A binder for this site on D-ribose pyranase from Eubacteriales has to accommodate two kinds of chemistry at once. The surface consists mostly of loops, where aromatic rings and prolines lie among charged and polar side chains, and covering the former risks stripping water from the latter. All structures and binding effects described here are computed from modelled complexes, and none is measured.

The target sequence is: MKKDGILNRNLINAIADMGHTDIMIIGDVGVPIKDEKQRIDLAISEDLPSVGKVLELIMDEMIYEKVIVAEEQKLYNPLHFKNVSELSKRCKVDTMSHEDLFSTYLSKAKYIVRTGGFEPWGNVVLVAGIDAWKWFQKEGVITPDYYEERASFEE

The starting design, a helical minibinder of 65 residues, is: SALSRDERSEAADWVYERVGGYGLYYALRKAVDRGPEEFDYFLSYYAALEGETVAQARARFRRER

Predicted starting complex, target first:
Amino acid sequence: MKKDGILNRNLINAIADMGHTDIMIIGDVGVPIKDEKQRIDLAISEDLPSVGKVLELIMDEMIYEKVIVAEEQKLYNPLHFKNVSELSKRCKVDTMSHEDLFSTYLSKAKYIVRTGGFEPWGNVVLVAGIDAWKWFQKEGVITPDYYEERASFEE
Amino acid sequence: SALSRDERSEAADWVYERVGGYGLYYALRKAVDRGPEEFDYFLSYYAALEGETVAQARARFRRER
């Protein structure tokens, strides 16, 4: 049995199946999912689970290189935007209009994770990355002599 | 122009008839009583599926209702 973190089998399998540049959307209760192959449905009830909680768990387990949210989230749900931005350790959070975000990514997403969330404008698009830090370590790269200091933000 | 409460109730069913999806329908139904701004947020998902703006979706609903 998995030690901790994400225990939902479908979500763990989806994360494992994310290749470089594959797209995952973490969406609120209303997010449309037309292609059932995209569906990872976690919704139980209002805000159970929330987008923010599911995002935190996914970001702790998945390598991502790009995080995109609606510009409307930044403007009209700034507490959620702040939380998403703080969770995003690997990159800055980009924005685009809500309409452009879904017209661009809804059909391209490999997985759409539906939550019970009612965070307005709260949807998050993740683009899967590669672990460039581990590649750096494997290529005989010069690690700082004091290995205590290498605990910078590489995760 | 914004949909009235009665129009929002009717439009939620109208959307469900066209695209299905219990999540979107649930969200639209909850938004009927929460005002036109929250309703239009969820209606924008339908508009995105149809390749139109939320204003265009409202106009089409009124035309087809």
């Amino acid at each position: 049995m998995k030690k901790d973190g994400i225990l939902n089998r479908n979500l763990i399998n989806a994360i494992a199946d994310m290749g470089h540049t594959d797209i995952m959307i973490i969406g609120d209760v209303g997010v449309p999912i037309k292609d059932e192959k995209q569906r990872i449905d976690l919704a139980i009830s209002e805000d159970l689970p929330s987008v923010g909680k599911v995002l935190e768990l996914i970001m702790d387990e998945m390598i991502y290189e790009k995080v995109i949210v609606a510009e409307e989230q930044k403007l009209y749900n700034p507490l959620h935007f702040k939380n998403v931005s703080e969770l995003s350790k690997r990159c800055k959070v980009d924005t685009m209009s809500h309409e452009d975000l879904f017209s661009t990514y809804l059909s391209k997403a490999k997985y759409i994770v539906r939550t019970g969330g009612f965070e307005p404008w709260g949807n998050v698009v993740l683009v899967a990355g590669i672990d460039a830090w581990k590649w750096f370590q494997k290529e005989g790269v010069i690690t700082p002599d004091y290995y205590e200091e290498r605990a910078s933000f590489e995760e | 122009s914004a949909l009235s409460r009665d129009e929002r109730s009717e439009a939620a069913d109208w959307v469900y008839e066209r695209v299905g999806g219990y999540g979107l329908y649930y969200a639209l139904r909850k938004a009927v009583d929460r005002g036109p701004e929250e309703f239009d947020y969820f209606l924008s998902y339908y508009a995105a599926l149809e390749g139109e703006t939320v204003a265009q979706a409202r106009a089409r609903f009124r035309r087809e209702r």

Round 1 combines E to L at position 38, Y to N at position 41 and T to R at position 53. On binder helix 3, Y41 hydrogen-bonds to target D28 and N123 and rests against H98 and W121. Binder E38 and loop residue T53 only graze target F118 and E99, respectively. The variant scores below the starting design, which remains the current lead. No reliable binding mode emerges. Loss of the tyrosine is a plausible cause, but the substitutions cannot be separated.

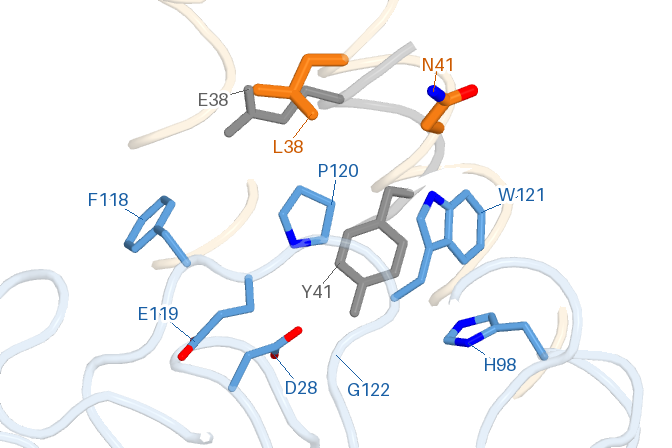
Y to N at position 41 and E to L at position 38, overlaid on the earlier pose near target D28, H98 and W121, with old side chains gray, new ones orange and target residues blue. In every panel, a dashed line is a polar contact in that particular model; the text follows the consensus of the predictions, so the two can differ.

Round 2 substitutes Y to F at position 26, where the ring extends from helix 2 to target V29 and F118. The change is predicted to be neutral and is not retained. Phenylalanine keeps both contacts, suggesting that the hydroxyl adds little in this design.

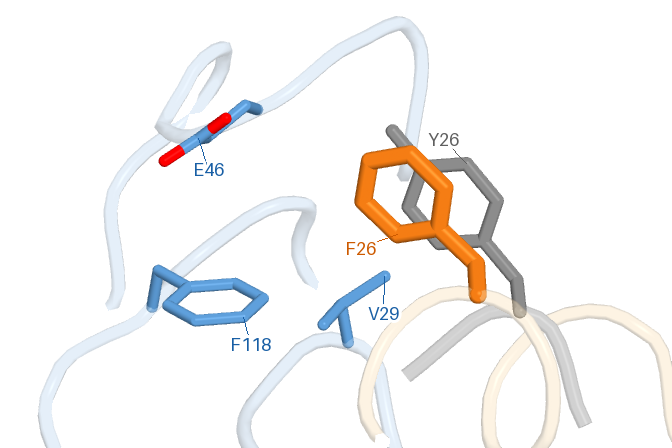
Y to F at position 26, beside target V29, E46 and F118.

Round 3 tests Y to S at position 45 on helix 3. The tyrosine hydrogen-bonds to target D28 and N123 and lies against G30, V31, P32 and F102. Predicted affinity is much higher, and the variant becomes the current lead. Serine touches only target P32, but binder L24, Y26 and A27 gain contacts with target G30, E46 and F118, respectively. Some others disappear, including the salt bridge from binder R34 to target E46. The bulky ring, despite its many contacts, may have kept helix 2 from settling against the target.

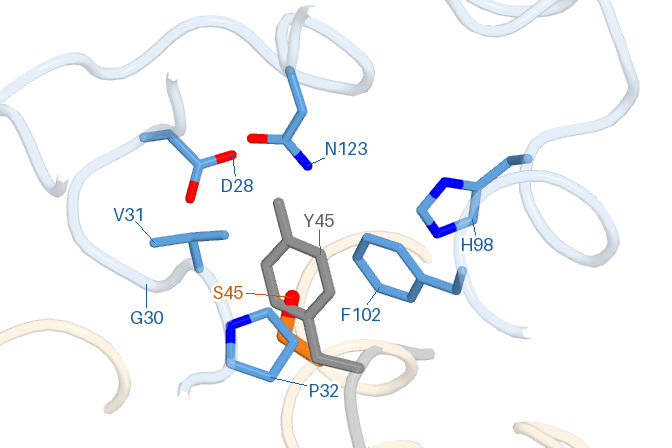
Y to S at position 45, among target D28, P32, F102 and N123.

Round 4 introduces A to R at position 27, whose methyl group on helix 2 meets target F118. The calculation strongly disfavors it. The binder can no longer be placed reliably, probably because a long, charged side chain does not fit so close to the ring.

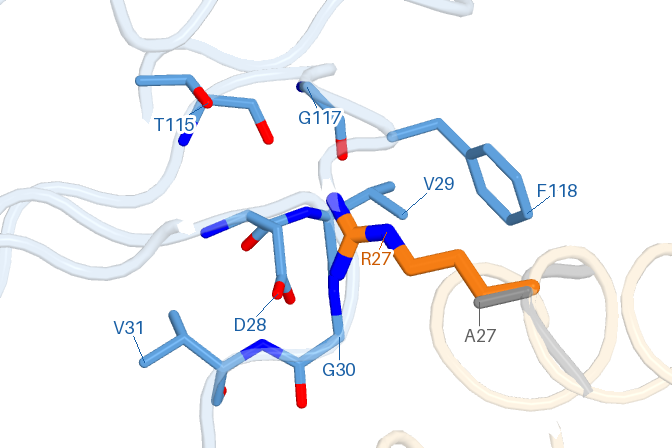
A to R at position 27, overlaid on the earlier pose near target V29 and F118.

In round 5, F to M at position 42 replaces a helix 3 ring that contacts target F118 and P120. The variant scores far below the current lead and yields no well-defined complex. Methionine is also hydrophobic, so the missing property may be a broad, rigid face.

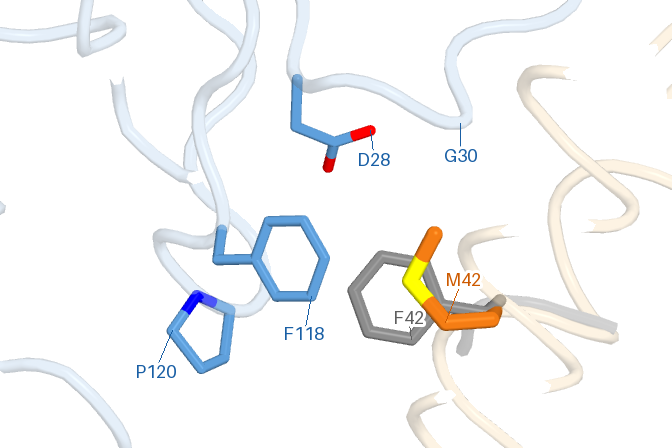
F to M at position 42, near target F118 and P120.

Round 6 makes the substitution S to Q at position 44, where the helix 3 serine hydrogen-bonds to target H98. This is predicted to be highly deleterious, and the binding geometry becomes uncertain. Glutamine can also form hydrogen bonds, but it may be too long for this spacing.

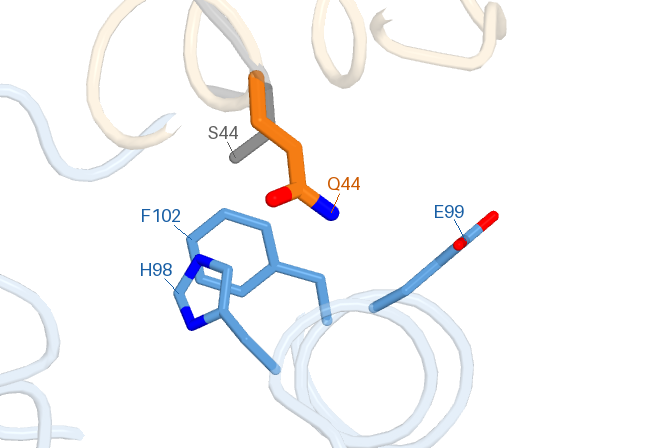
S to Q at position 44, with target H98, E99 and F102.

Round 7 returns to the alanine facing target F118, with A to I at position 27. Predicted affinity is much lower, and no dependable placement is found. Since a nonpolar side chain fails as arginine does, size is a likelier obstacle than charge.

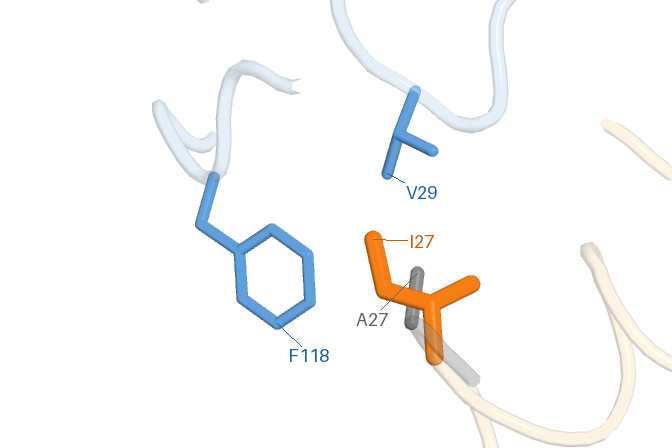
A to I at position 27, next to target V29 and F118.

Round 8 examines S to A at position 45, which adjoins target P32. The variant scores below the current lead. Alanine still reaches the proline, but binder L24 and A27 lose their contacts with target G30 and F118. Small size alone appears insufficient, and the serine hydroxyl may help seat the binder, although no hydrogen bond in the current lead accounts for this.

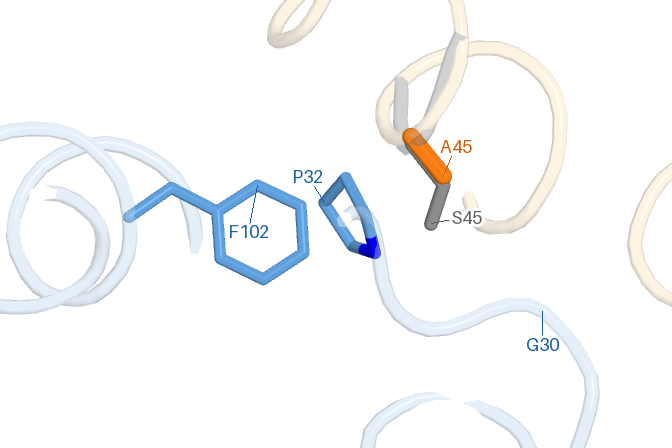
S to A at position 45, with target G30, P32 and F102.

Round 9 applies L to A at position 49, a helix 3 residue lying against target P32 and K34. The substitution is strongly disfavored by the calculation. Alanine retains only the proline contact, and the binder shifts: its Y26 leaves target E46 for V29 and F118, its R34 pairs with target E46, and its A27 parts from target F118. The leucine's nonpolar reach probably helps fix the binder's orientation.

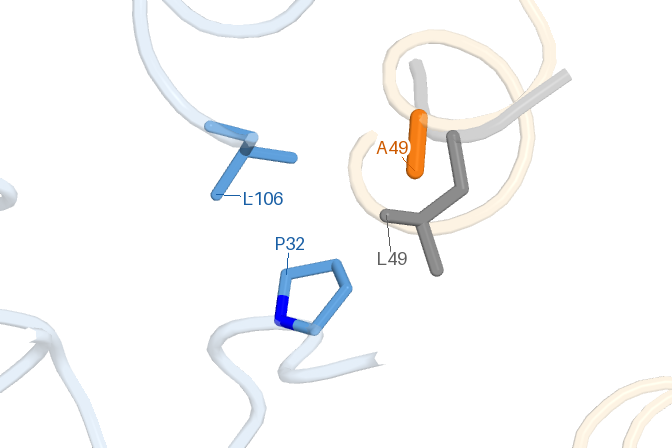
L to A at position 49, with the old binder overlaid on the new pose near target P32 and L106.

Round 10 tests Y to V at position 41. The tyrosine hydrogen-bonds to target D28 and N123, with its ring among H98, P120 and W121. Predicted affinity falls sharply, and the model settles on no clear arrangement. A short aliphatic side chain presumably can neither fill this space nor satisfy its polar groups.

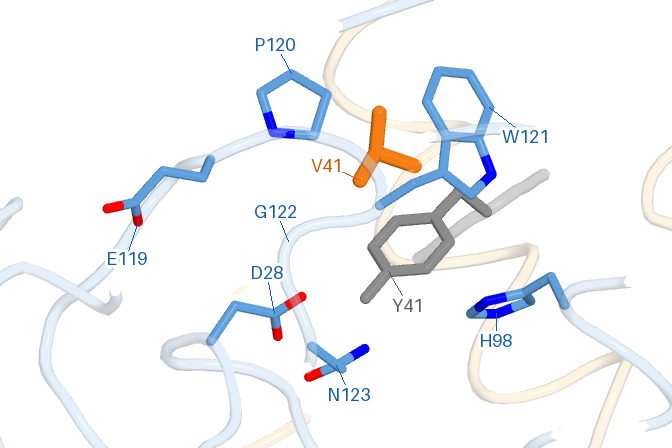
Y to V at position 41, among target D28, H98, W121 and N123.

In round 11, F to H at position 42 alters the ring that meets target F118 and P120. The variant scores far below the current lead, with no trustworthy model of the complex. Histidine is flat, but likely too small and polar for this patch.

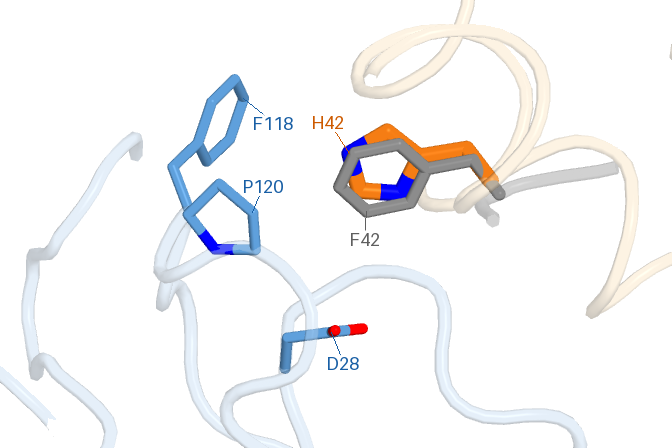
H in place of F at position 42, near target D28, F118 and P120.

Round 12 substitutes F to Y at position 42, at the same contact with target F118 and P120. The change is predicted to be beneficial and gives the new current lead. Tyrosine only brushes target D28, F118, E119 and P120, while binder K30, R34 and L49 each lose some packing. These contacts do not explain the gain.

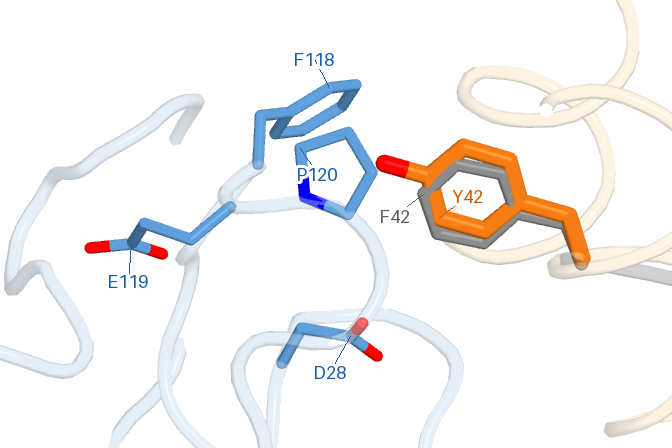
F to Y at position 42, with target D28, F118, E119 and P120.

Round 13 combines G to D at position 21, E to V at position 38 and Y to F at position 42. Binder G21, in a loop, has no consistent partner, E38 rests on target P120, and binder Y42 makes the light contacts just described. The calculation favors the combination, which becomes the current lead. Binder D21 lightly touches target R114, binder V38 covers target P120 and W121, and binder F42 again sits against target F118 and P120. Because position 42 simply reverts, the advantage over the round 3 design belongs to positions 21 and 38, in unknown shares. Valine plausibly suits the nonpolar rings better than glutamate does, and aspartate may add a weak attraction to the arginine.

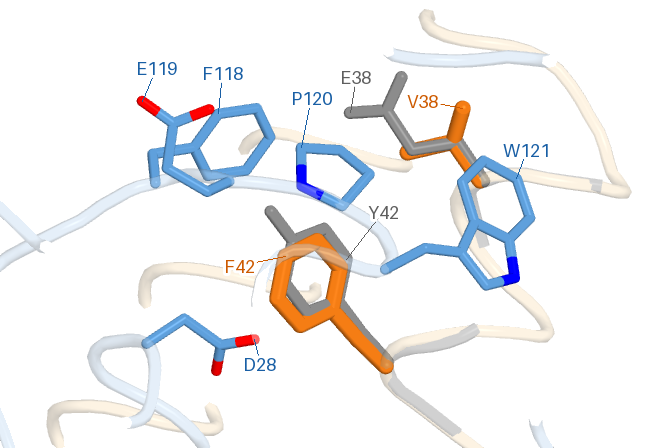
Y to F at position 42 and E to V at position 38, beside target F118, P120 and W121.

Round 14 introduces Y to W at position 41, the hydrogen-bonding partner of target D28 and N123. Predicted affinity is much lower. Tryptophan keeps the surrounding packing and forms a hydrogen bond to target H98, but the bonds to D28 and N123 are gone. Aromatic bulk apparently cannot replace a well-placed hydroxyl.

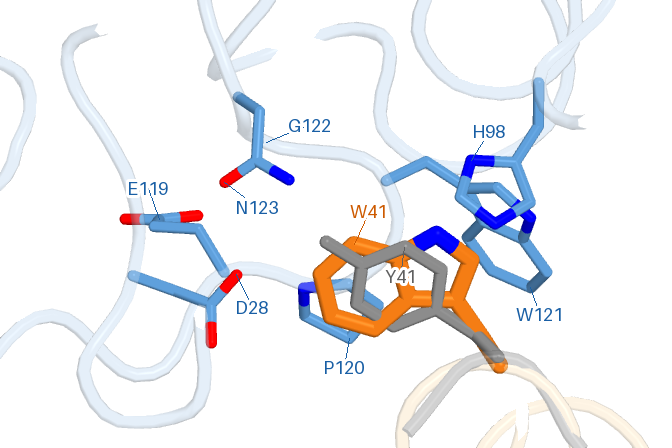
Y to W at position 41, among target D28, H98, W121 and N123.

Round 15 examines V to Y at position 38, which faces target P120 and W121. The substitution is predicted to be deleterious. Tyrosine touches the same residues, and binder L49 regains target K34, so the contacts offer no clear explanation. A compact side chain may simply fit more easily.

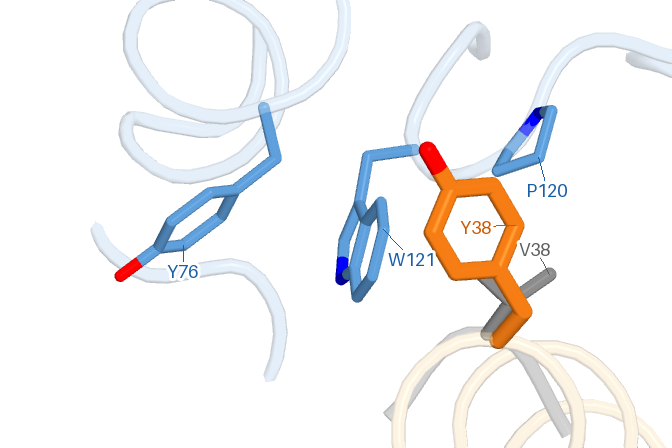
V to Y at position 38, near target Y76, P120 and W121.

In round 16, F to I at position 42 exchanges the ring against target F118 and P120 for a branched chain. The variant scores far below the current lead. Isoleucine hardly reaches target F118, and binder L24 and K30 lose packing with target G30 and E46. Together with the earlier variants, this suggests a preference for a six-membered aromatic ring.

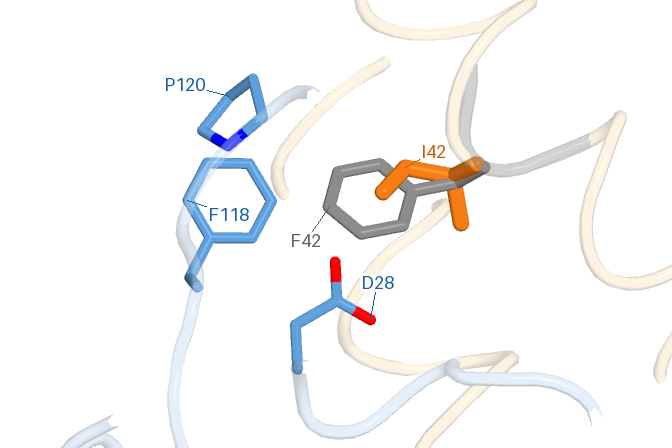
F to I at position 42, with target D28, F118 and P120.

Round 17 tests E to P at position 37, in marginal contact with target W121. Predicted affinity is essentially unchanged, and the current lead stands. Proline lies more closely against the tryptophan. It is probably tolerated because it sits at the start of helix 3, where a backbone NH is not needed for helical hydrogen bonding.

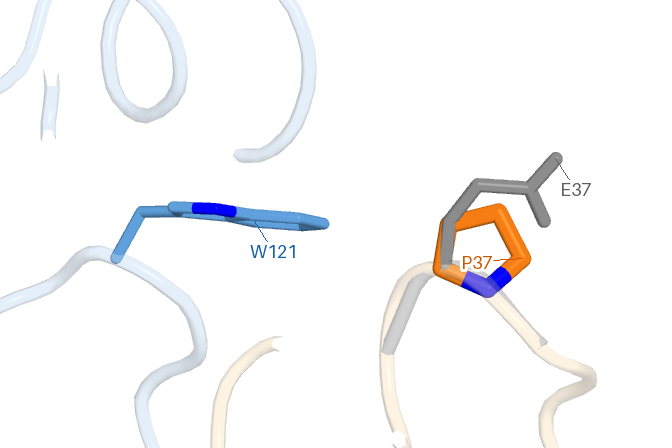
E to P at position 37, next to target W121.

Round 18 joins G to Y at position 23, Y to M at position 41 and F to D at position 42. The helix 2 glycine skims target V29 and R114, the tyrosine bonds to target D28 and N123, and the phenylalanine meets target F118 and P120. The set is strongly disfavored by the calculation, and its placement is unresolved. Removing both aromatic residues could be enough to explain this, so the effect of position 23 remains unknown.

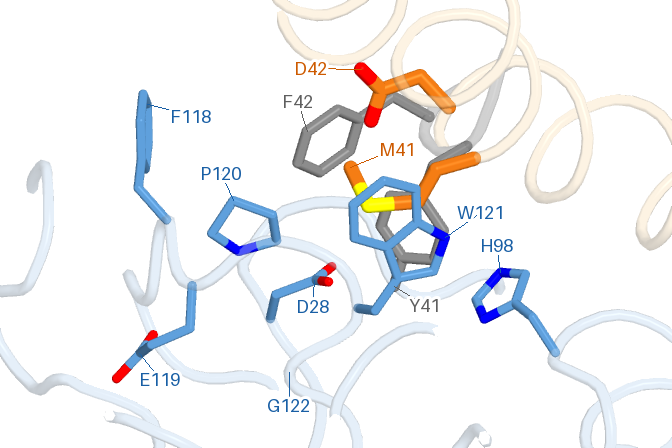
Y to M at position 41 and F to D at position 42, near target D28, H98, F118 and P120.

Round 19 combines Y to W at position 26, E to M at position 37 and F to Y at position 42. Beforehand, the tyrosine hydrogen-bonds to target E46, the glutamate grazes target W121, and the phenylalanine contacts target F118 and P120. The combination is predicted to be neutral and is not carried forward. Binder W26 spans target V29, E46 and F118, and binder M37 reaches target Y76 and W121. Binder Y42 hydrogen-bonds to target D28 and the E119 backbone, and binder S45 to the backbone of target G30. These gains may be offset by the lost hydrogen bond to target E46 and reduced packing by binder L24 and K30.

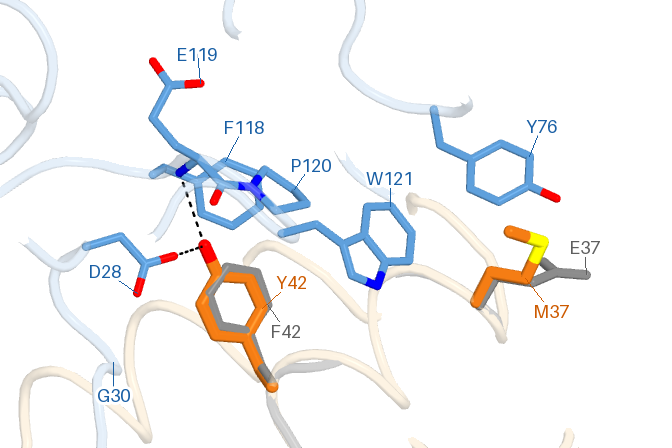
F to Y at position 42 and E to M at position 37, with target D28, Y76, E119 and W121.

The best design overall is that of round 13: SALSRDERSEAADWVYERVGDYGLYYALRKAVDRGPEVFDYFLSSYAALEGETVAQARARFRRER

It carries G to D at position 21, E to V at position 38 and Y to S at position 45. It scores far above the starting design, and its interface is modelled with confidence.

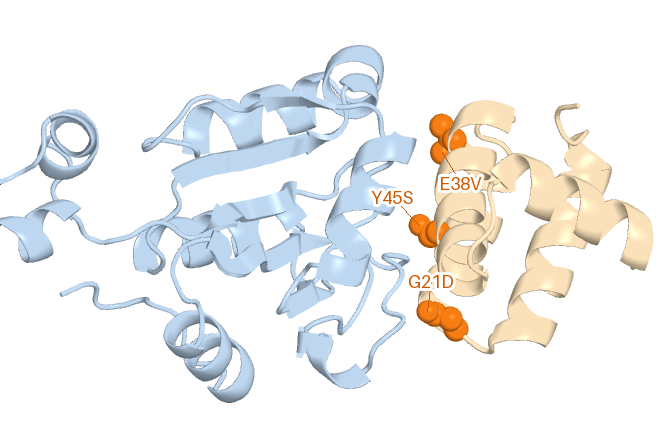
The final complex, with the target pale blue, the binder pale orange and side chains that differ from the start as orange spheres.

The predictions favor a binder built around two neighboring aromatic residues on helix 3. Position 41 calls for tyrosine, which bonds to target D28 and N123 while lying among H98, P120 and W121. Position 42 takes phenylalanine or tyrosine beside target F118 and P120. Around them, the calculation prefers valine at 38 against target P120 and W121, serine at 44 for target H98, and serine at 45 and leucine at 49 against target P32. On helix 2, alanine at 27 fits against target F118, while binder Y26 and K30 engage target E46 through a hydrogen bond and a salt bridge. Aspartate at 21 may help near target R114, and positions 26 and 37 tolerate some variation.

The predictions disfavor larger side chains at 27 and 44, tyrosine at 38 or 45, alanine at 45 or 49, replacement of binder Y41, and aliphatic or small polar residues at 42. At this site, close fit appears to matter more for predicted affinity than additional contacts do.